Q: The target is a TIGR03067 domain-containing protein from Longimicrobium.

Target sequence: MPDRASAMLRALAGNWRLDPARPELEAVFGDVALTITPGGEVLYAMRDGSAAVELHAVVVIENGRAWMDAGGGEMSPLVLTDDGFLLMDEGEAQAAFVRAR

Starting nanobody, numbered sequentially: QVQLQESGGGLVMTGGSLRLSCAVSGRTSAARTYAWFRQAPGKEREFVSGMILMFNLTYSADSVKDRFTISRDKTKNTVYLQMNSLKPEDTAVYYCAASGRVLGGSQPRPEQYSYWGQGTQVTVSS

Co-folded model of the target and the binder:
Amino acid sequence: MPDRASAMLRALAGNWRLDPARPELEAVFGDVALTITPGGEVLYAMRDGSAAVELHAVVVIENGRAWMDAGGGEMSPLVLTDDGFLLMDEGEAQAAFVRAR
Amino acid sequence: QVQLQESGGGLVMTGGSLRLSCAVSGRTSAARTYAWFRQAPGKEREFVSGMILMFNLTYSADSVKDRFTISRDKTKNTVYLQMNSLKPEDTAVYYCAASGRVLGGSQPRPEQYSYWGQGTQVTVSS
């Protein structure tokens, strides 16, 4: 089953931005983007004008499920939907991302 | 809505220590970043120390680096500022602030924070 985890990582890999069709997401999360490598490294970027906060996390694959582990004690569930959204839970809120170029 | 209430300010001698508390209530899951700011008379509100919950990361202004530590007790929903080796230039009103956004770095701006406490006075005497 190591091939299944690699396939999940490949499916998650890419550049992601908050869904522009849902402007309330930026109001909640800020201007957030994710870059996920095929190896499961995550760059979490929050932009504010010309400044950016860039933080690192990793994807954890366990029992066929994916999470982002940012080191804060709780991992955020990651779900890739059939229609191409990446969903990430943060407490009671859920961020929805679409692929960027 | 996140509500913030500071406590623990007071008068302390140079070289002393003080711990400020910030009780957090309301929709606490909406907060992703906490910070302490301070404002001395005639000066602009300045960043002291902050924390990003999701990443378990803290940031501090250079002027308080290695003297002040921000921390949080999740069980009590309370954010702290431990202030050691206090100097007269630390005299200010200290404010607790929160944001729904991930905010970090050494120069966060007050306008990036949506929720503020009323402040607690810290006075450091010679």

A: Every structure and outcome here is computed, and none comes from a binding measurement.

Q: The first step makes two binder mutations, Phe55→Tyr and Leu103→Pro. Phe55, in CDR2, rests against target Tyr44, Leu55 and Ala70, while Leu103, in CDR3, grazes target Met46. What happens?

A: A large predicted loss. The binder can no longer be placed reliably, and either mutation could be responsible.

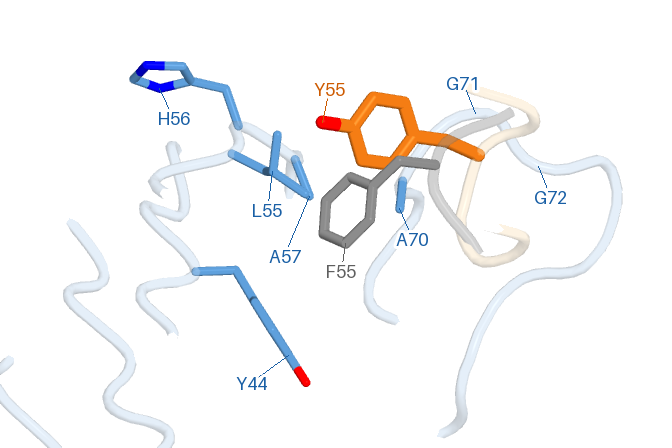
Phe55→Tyr overlaid on the earlier pose near target Tyr44, Leu55 and Ala70, with the old side chain gray, the new orange and target residues blue. Only one of the repeated predictions is pictured each time, with dashes for its possible hydrogen bonds; a bond that most other predictions lack is treated as absent in the text.

Q: And Phe55→Tyr alone, against that same patch?

A: Predicted affinity is again far lower, with no dependable pose. The added hydroxyl is enough, perhaps because this largely nonpolar site offers it neither room nor a partner.

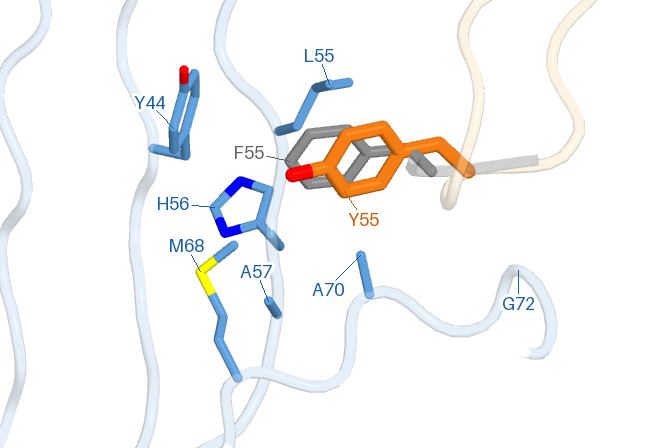
Phe55→Tyr near target Tyr44, Leu55 and Ala70.

Q: Next come Gly104→Phe and Gln112→Arg in CDR3. The glycine brushes target Val53, and the glutamine hydrogen-bonds to target Asp48.

A: The pair is favored by the calculation and becomes the incumbent. Phe104 spreads over target Met46, Arg47, Asp48, Ala51, Ala52 and Val53, while Arg112 forms a salt bridge with Asp48. Binder Arg27 also pairs with target Glu92. Added burial and charge pairing may both contribute.

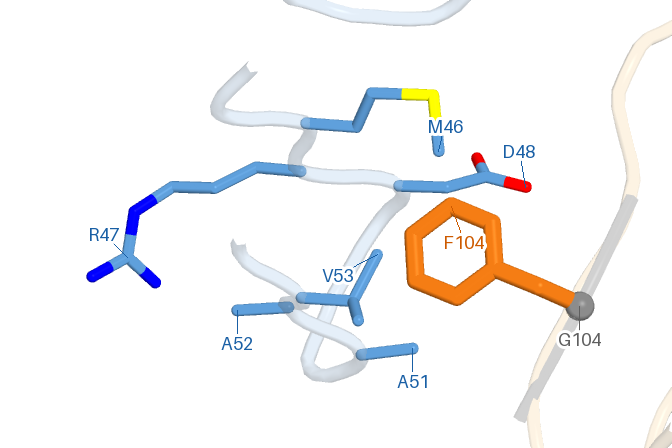
Gly104→Phe, with the old binder overlaid on the new pose, near target Met46, Asp48 and Val53.

Q: What about Ala30→Phe and Leu53→Phe? These binder residues just reach target Glu92 and Gly72, respectively.

A: They are expected to hurt. Both rings remain marginal, and binder Ser29 stops packing against target Glu92. The extra bulk seems to find nothing to fill.

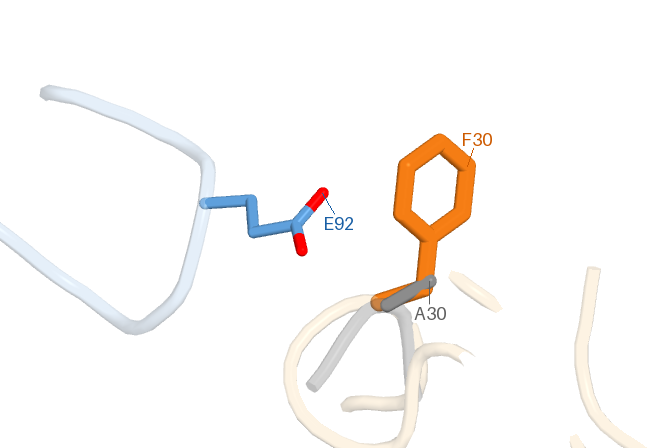
Ala30→Phe beside target Glu92.

Q: Now Asn56→Glu with Val102→Thr. Asn56 skims target Gly71 and Gly72. Val102 shares a backbone hydrogen bond with target Val28 and sits against Phe29 and Met46.

A: Together they are predicted to diminish binding sharply. Glu56 settles against target Gly72, but Thr102 loses the backbone bond and most of the packing, which may be the larger problem.

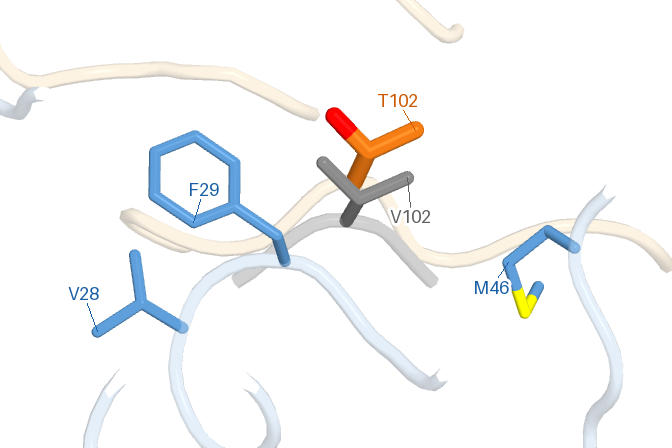
Val102→Thr near target Val28, Phe29 and Met46.

Q: How do Leu103→Pro and Phe104→Ile fare? Leu103 now grazes target Asp48, and Phe104 covers the target patch around Met46 and Val53.

A: Predicted affinity is lower. Ile104 retains only target Asp48, and Pro103 hardly meets Met46. Isoleucine probably cannot match the ring's coverage, though proline may also distort the loop.

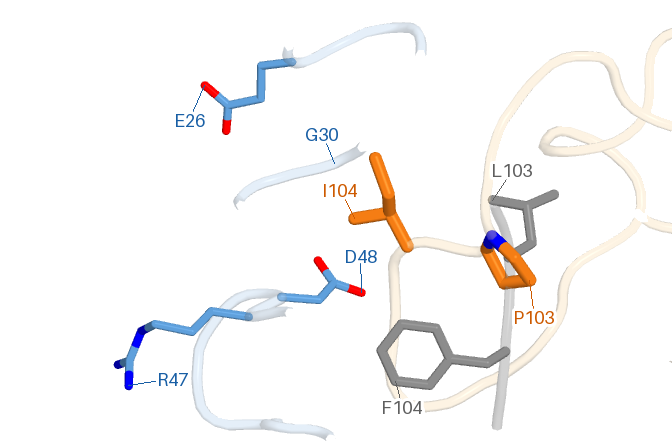
Phe104→Ile and Leu103→Pro, with the old binder overlaid on the new pose, near target Arg47 and Asp48.

Q: What does Val102→Thr do by itself, where valine meets target Val28, Phe29 and Met46?

A: It brings a large predicted loss. The backbone bond disappears again, as does binder Arg32's salt bridge to target Glu90. In this incumbent, replacing a methyl with a hydroxyl appears to unseat the loop.

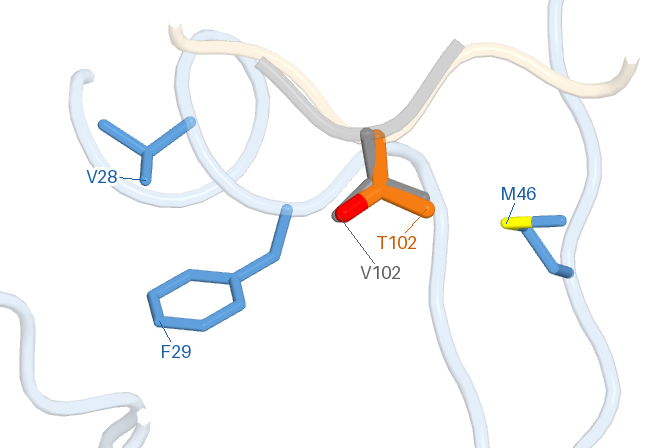
Val102→Thr amid target Val28, Phe29 and Met46.

Q: And Phe55→Val? The ring currently touches target Tyr44, Met46, Leu55 and Ala70.

A: The calculation strongly disfavors it and finds no trustworthy pose. Valine is nonpolar but probably too short to span the site.

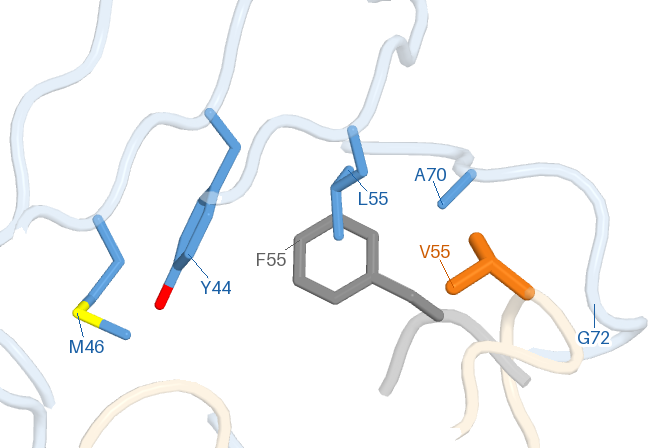
Phe55→Val near target Tyr44, Met46, Leu55 and Ala70.

Q: Val102→Ala trims the side chain lying against target Phe29 and Met46. What follows?

A: Predicted affinity falls steeply. Ala102 holds no stable contact, and the bridge from binder Arg32 to target Glu90 breaks. A lone methyl seems too small to seat the loop.

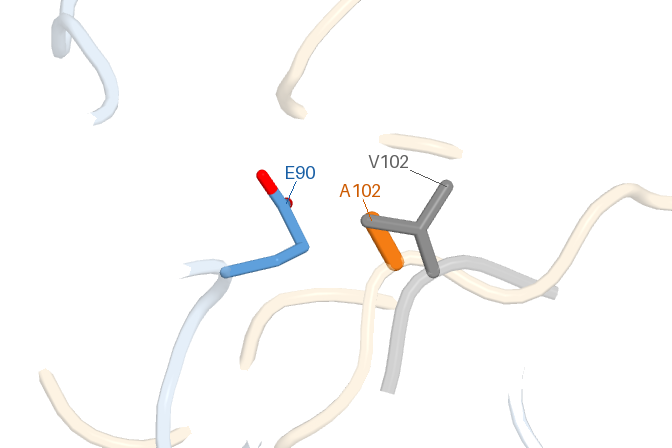
Val102→Ala, with the old binder overlaid on the new pose and target Glu90 drawn.

Q: Suppose Phe55→Tyr joins Phe104→Trp, changing the rings on target Tyr44 and Leu55 and on Met46 and Val53, respectively.

A: That is expected to hurt badly, and the pose becomes uncertain. Tyr55 already did this alone, so little can be said about tryptophan.

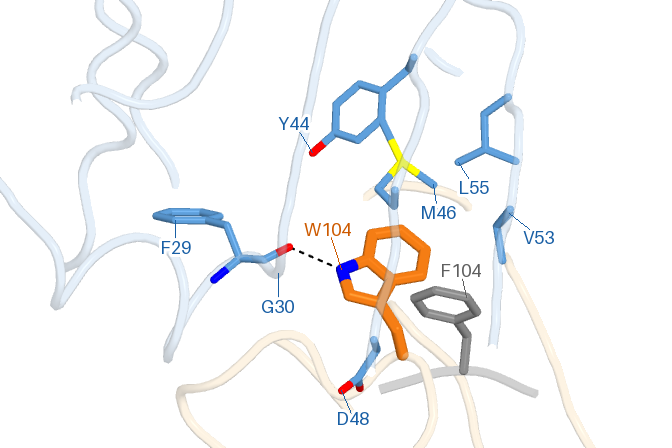
Phe104→Trp near target Met46, Asp48 and Val53.

Q: What of Val102→Ile and Arg112→Tyr? The valine contacts target Val28, Phe29 and Met46, and the arginine pairs with Asp48.

A: This step gives a predicted loss. Ile102 preserves valine's contacts, whereas Tyr112 comes away from the target and binder Phe104 loses some coverage. The missing salt bridge is a plausible cause, but it isn't isolated.

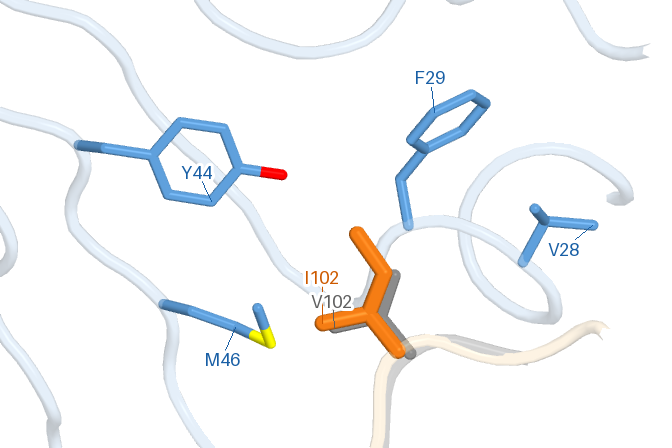
Val102→Ile near target Val28, Phe29 and Met46.

Q: Next is Leu57→Tyr in CDR2, where leucine leans on target Leu55.

A: It is predicted to boost binding greatly and joins the incumbent. Tyr57 keeps target Leu55 and reaches Val53, while binder Arg72 gains a hydrogen bond to target Gly72's backbone. The longer, flat side chain probably covers more of the strand's nonpolar face.

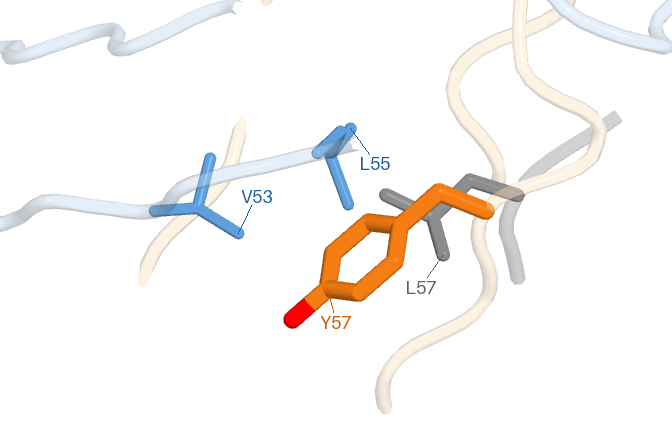
Leu57→Tyr beside target Val53 and Leu55.

Q: Then Tyr57→Ile with Phe104→Tyr? Both existing rings touch target Val53, with Tyr57 extending to Leu55 and Phe104 toward Met46 and Asp48.

A: Predicted affinity is much lower. Ile57 gives up target Val53, and Tyr104 gives up Arg47 and Asp48. Either retreat could matter.

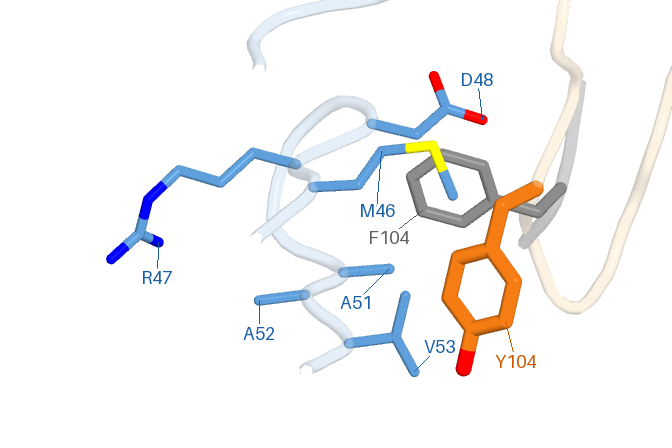
Phe104→Tyr near target Met46, Asp48 and Val53.

Q: Now Val102→Thr comes with Gln107→Asn. Valine still meets target Val28, Phe29 and Met46, and Gln107 has no lasting target contact.

A: The result is a predicted gain, and both mutations enter the incumbent. Thr102 keeps the packing and backbone bond while adding another hydrogen bond to target Val28's backbone. Asn107 stays off the interface. Given threonine's earlier losses, Tyr57 or Asn107 may help it settle, but this step cannot assign the credit.

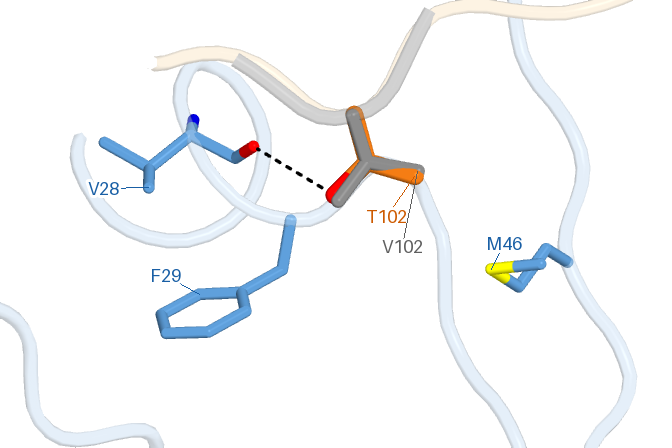
Val102→Thr beside target Val28, Phe29 and Met46.

Q: What does Phe104→Tyr do alone, on the patch around target Met46 and Val53?

A: It is strongly disfavored by the calculation. Tyr104 keeps the packing and even hydrogen-bonds to the backbone of target Met46, Arg47 and Asp48, so the contacts don't explain the loss.

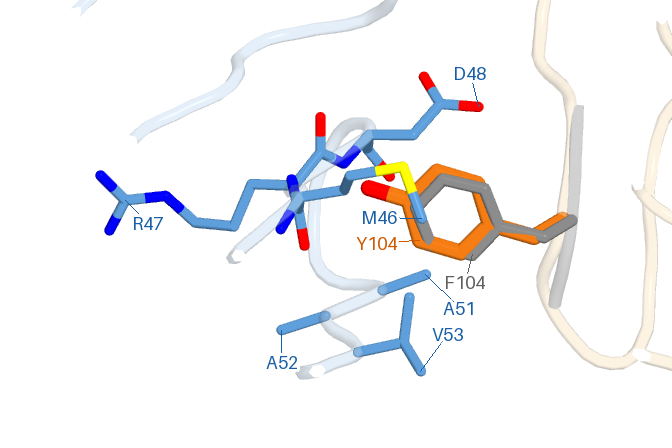
Phe104→Tyr near target Met46, Arg47 and Asp48.

Q: How about Phe55→Leu, against target Tyr44, Leu55 and Ala70?

A: Predicted binding drops heavily, and no convincing pose emerges. Even a sizeable aliphatic side chain apparently cannot replace the flat ring.

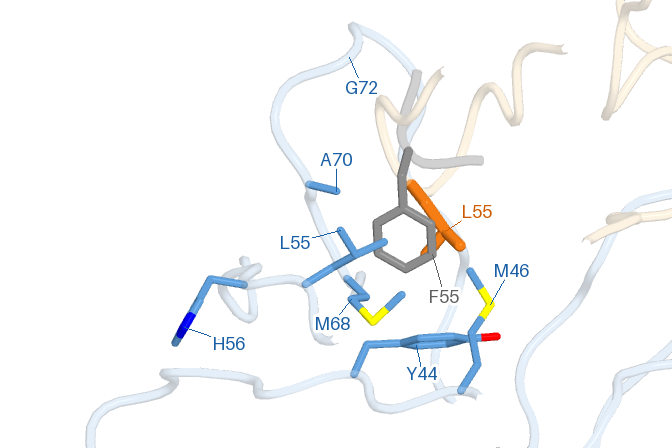
Phe55→Leu near target Tyr44, Leu55 and Ala70.

Q: And Asn56→Glu alone, where asparagine brushes target Gly71 and Gly72?

A: Predicted affinity is essentially unchanged, so the incumbent keeps asparagine. Glu56 rests on target Gly72 without forming a salt bridge, which suggests a tolerant edge position.

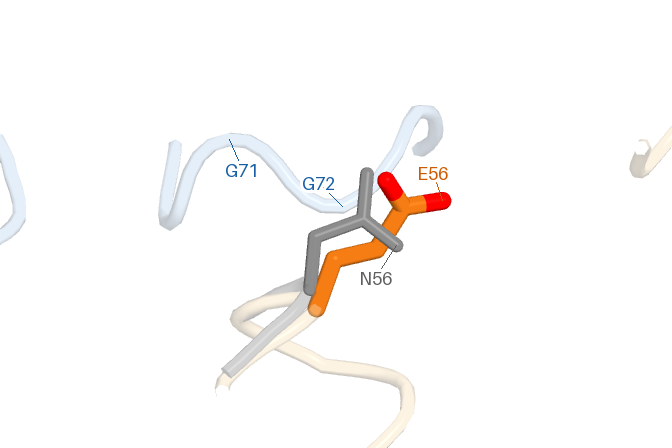
Asn56→Glu beside target Gly71 and Gly72.

Q: Phe55→Arg puts a charge where the ring meets target Tyr44, Leu55 and Ala70. What is the effect?

A: A large predicted loss, with the binder's placement unresolved. A flexible, charged side chain probably suits this nonpolar site poorly.

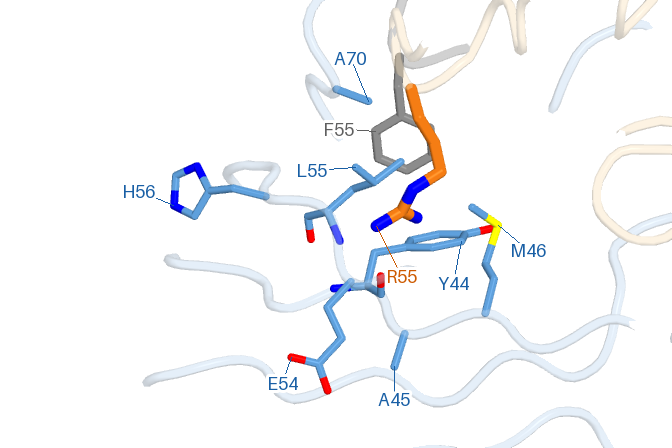
Phe55→Arg overlaid on the earlier pose near target Tyr44, Leu55 and Ala70.

Q: What about Arg32→Tyr and Arg112→Asn? Arg32, in CDR1, touches target Val28 and holds Glu90 through a salt bridge and a hydrogen bond to its backbone. Arg112 pairs with target Asp48.

A: They are expected to hurt considerably. Neither replacement maintains a target contact. Losing both charge pairs is the likely reason, though their shares are unknown.

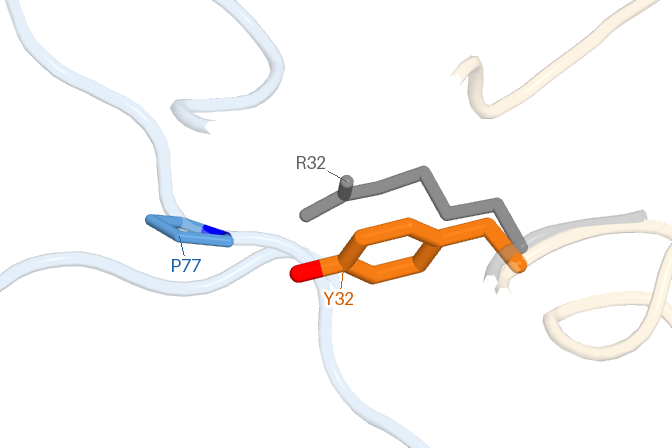
Arg32→Tyr, with the old binder overlaid on the new pose and target Pro77 drawn.

Q: Which design comes out best overall?

A: The incumbent carrying Leu57→Tyr, Val102→Thr, Gly104→Phe, Gln107→Asn and Gln112→Arg. Its predicted affinity is far higher than the start's, and its interface is modelled with confidence.

Final sequence: QVQLQESGGGLVMTGGSLRLSCAVSGRTSAARTYAWFRQAPGKEREFVSGMILMFNYTYSADSVKDRFTISRDKTKNTVYLQMNSLKPEDTAVYYCAASGRTLFGSNPRPERYSYWGQGTQVTVSS

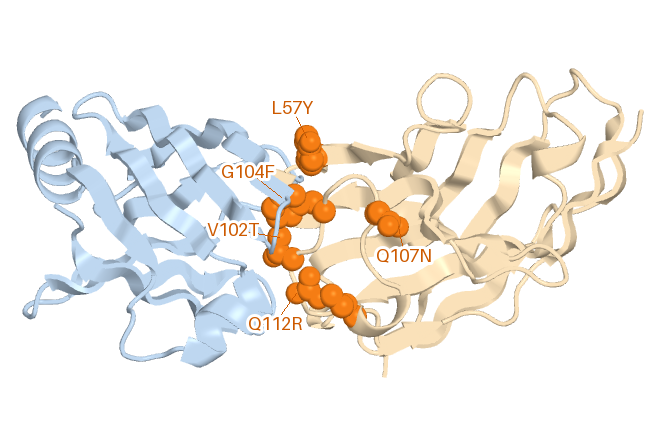
The final complex, with the target pale blue, the binder pale orange and side chains that differ from the start as orange spheres.

Q: What does this target want from a binder?

A: The predictions favor aromatic rings on its nonpolar strand surface: Phe55 against target Tyr44, Leu55 and Ala70, Tyr57 across target Val53 and Leu55, and Phe104 over target Met46 and Val53. Binder Met54 packs alongside and shares a backbone bond with target Gly72.

Binder position 102 suits a beta-branched side chain that preserves the backbone bond to target Val28. Valine serves, while threonine is favored only in the design that also carries Tyr57 and Asn107.

Around this core, the favored design meets acidic residues with positive charge: binder Arg27, Arg32, Lys74 and Arg112 pair with target Glu92, Glu90, Glu74 and Asp48, respectively.

The predictions argue against replacing Phe55, adding a hydroxyl to Phe104, shrinking position 102, removing Arg32 and Arg112 together, or adding rings at both 30 and 53.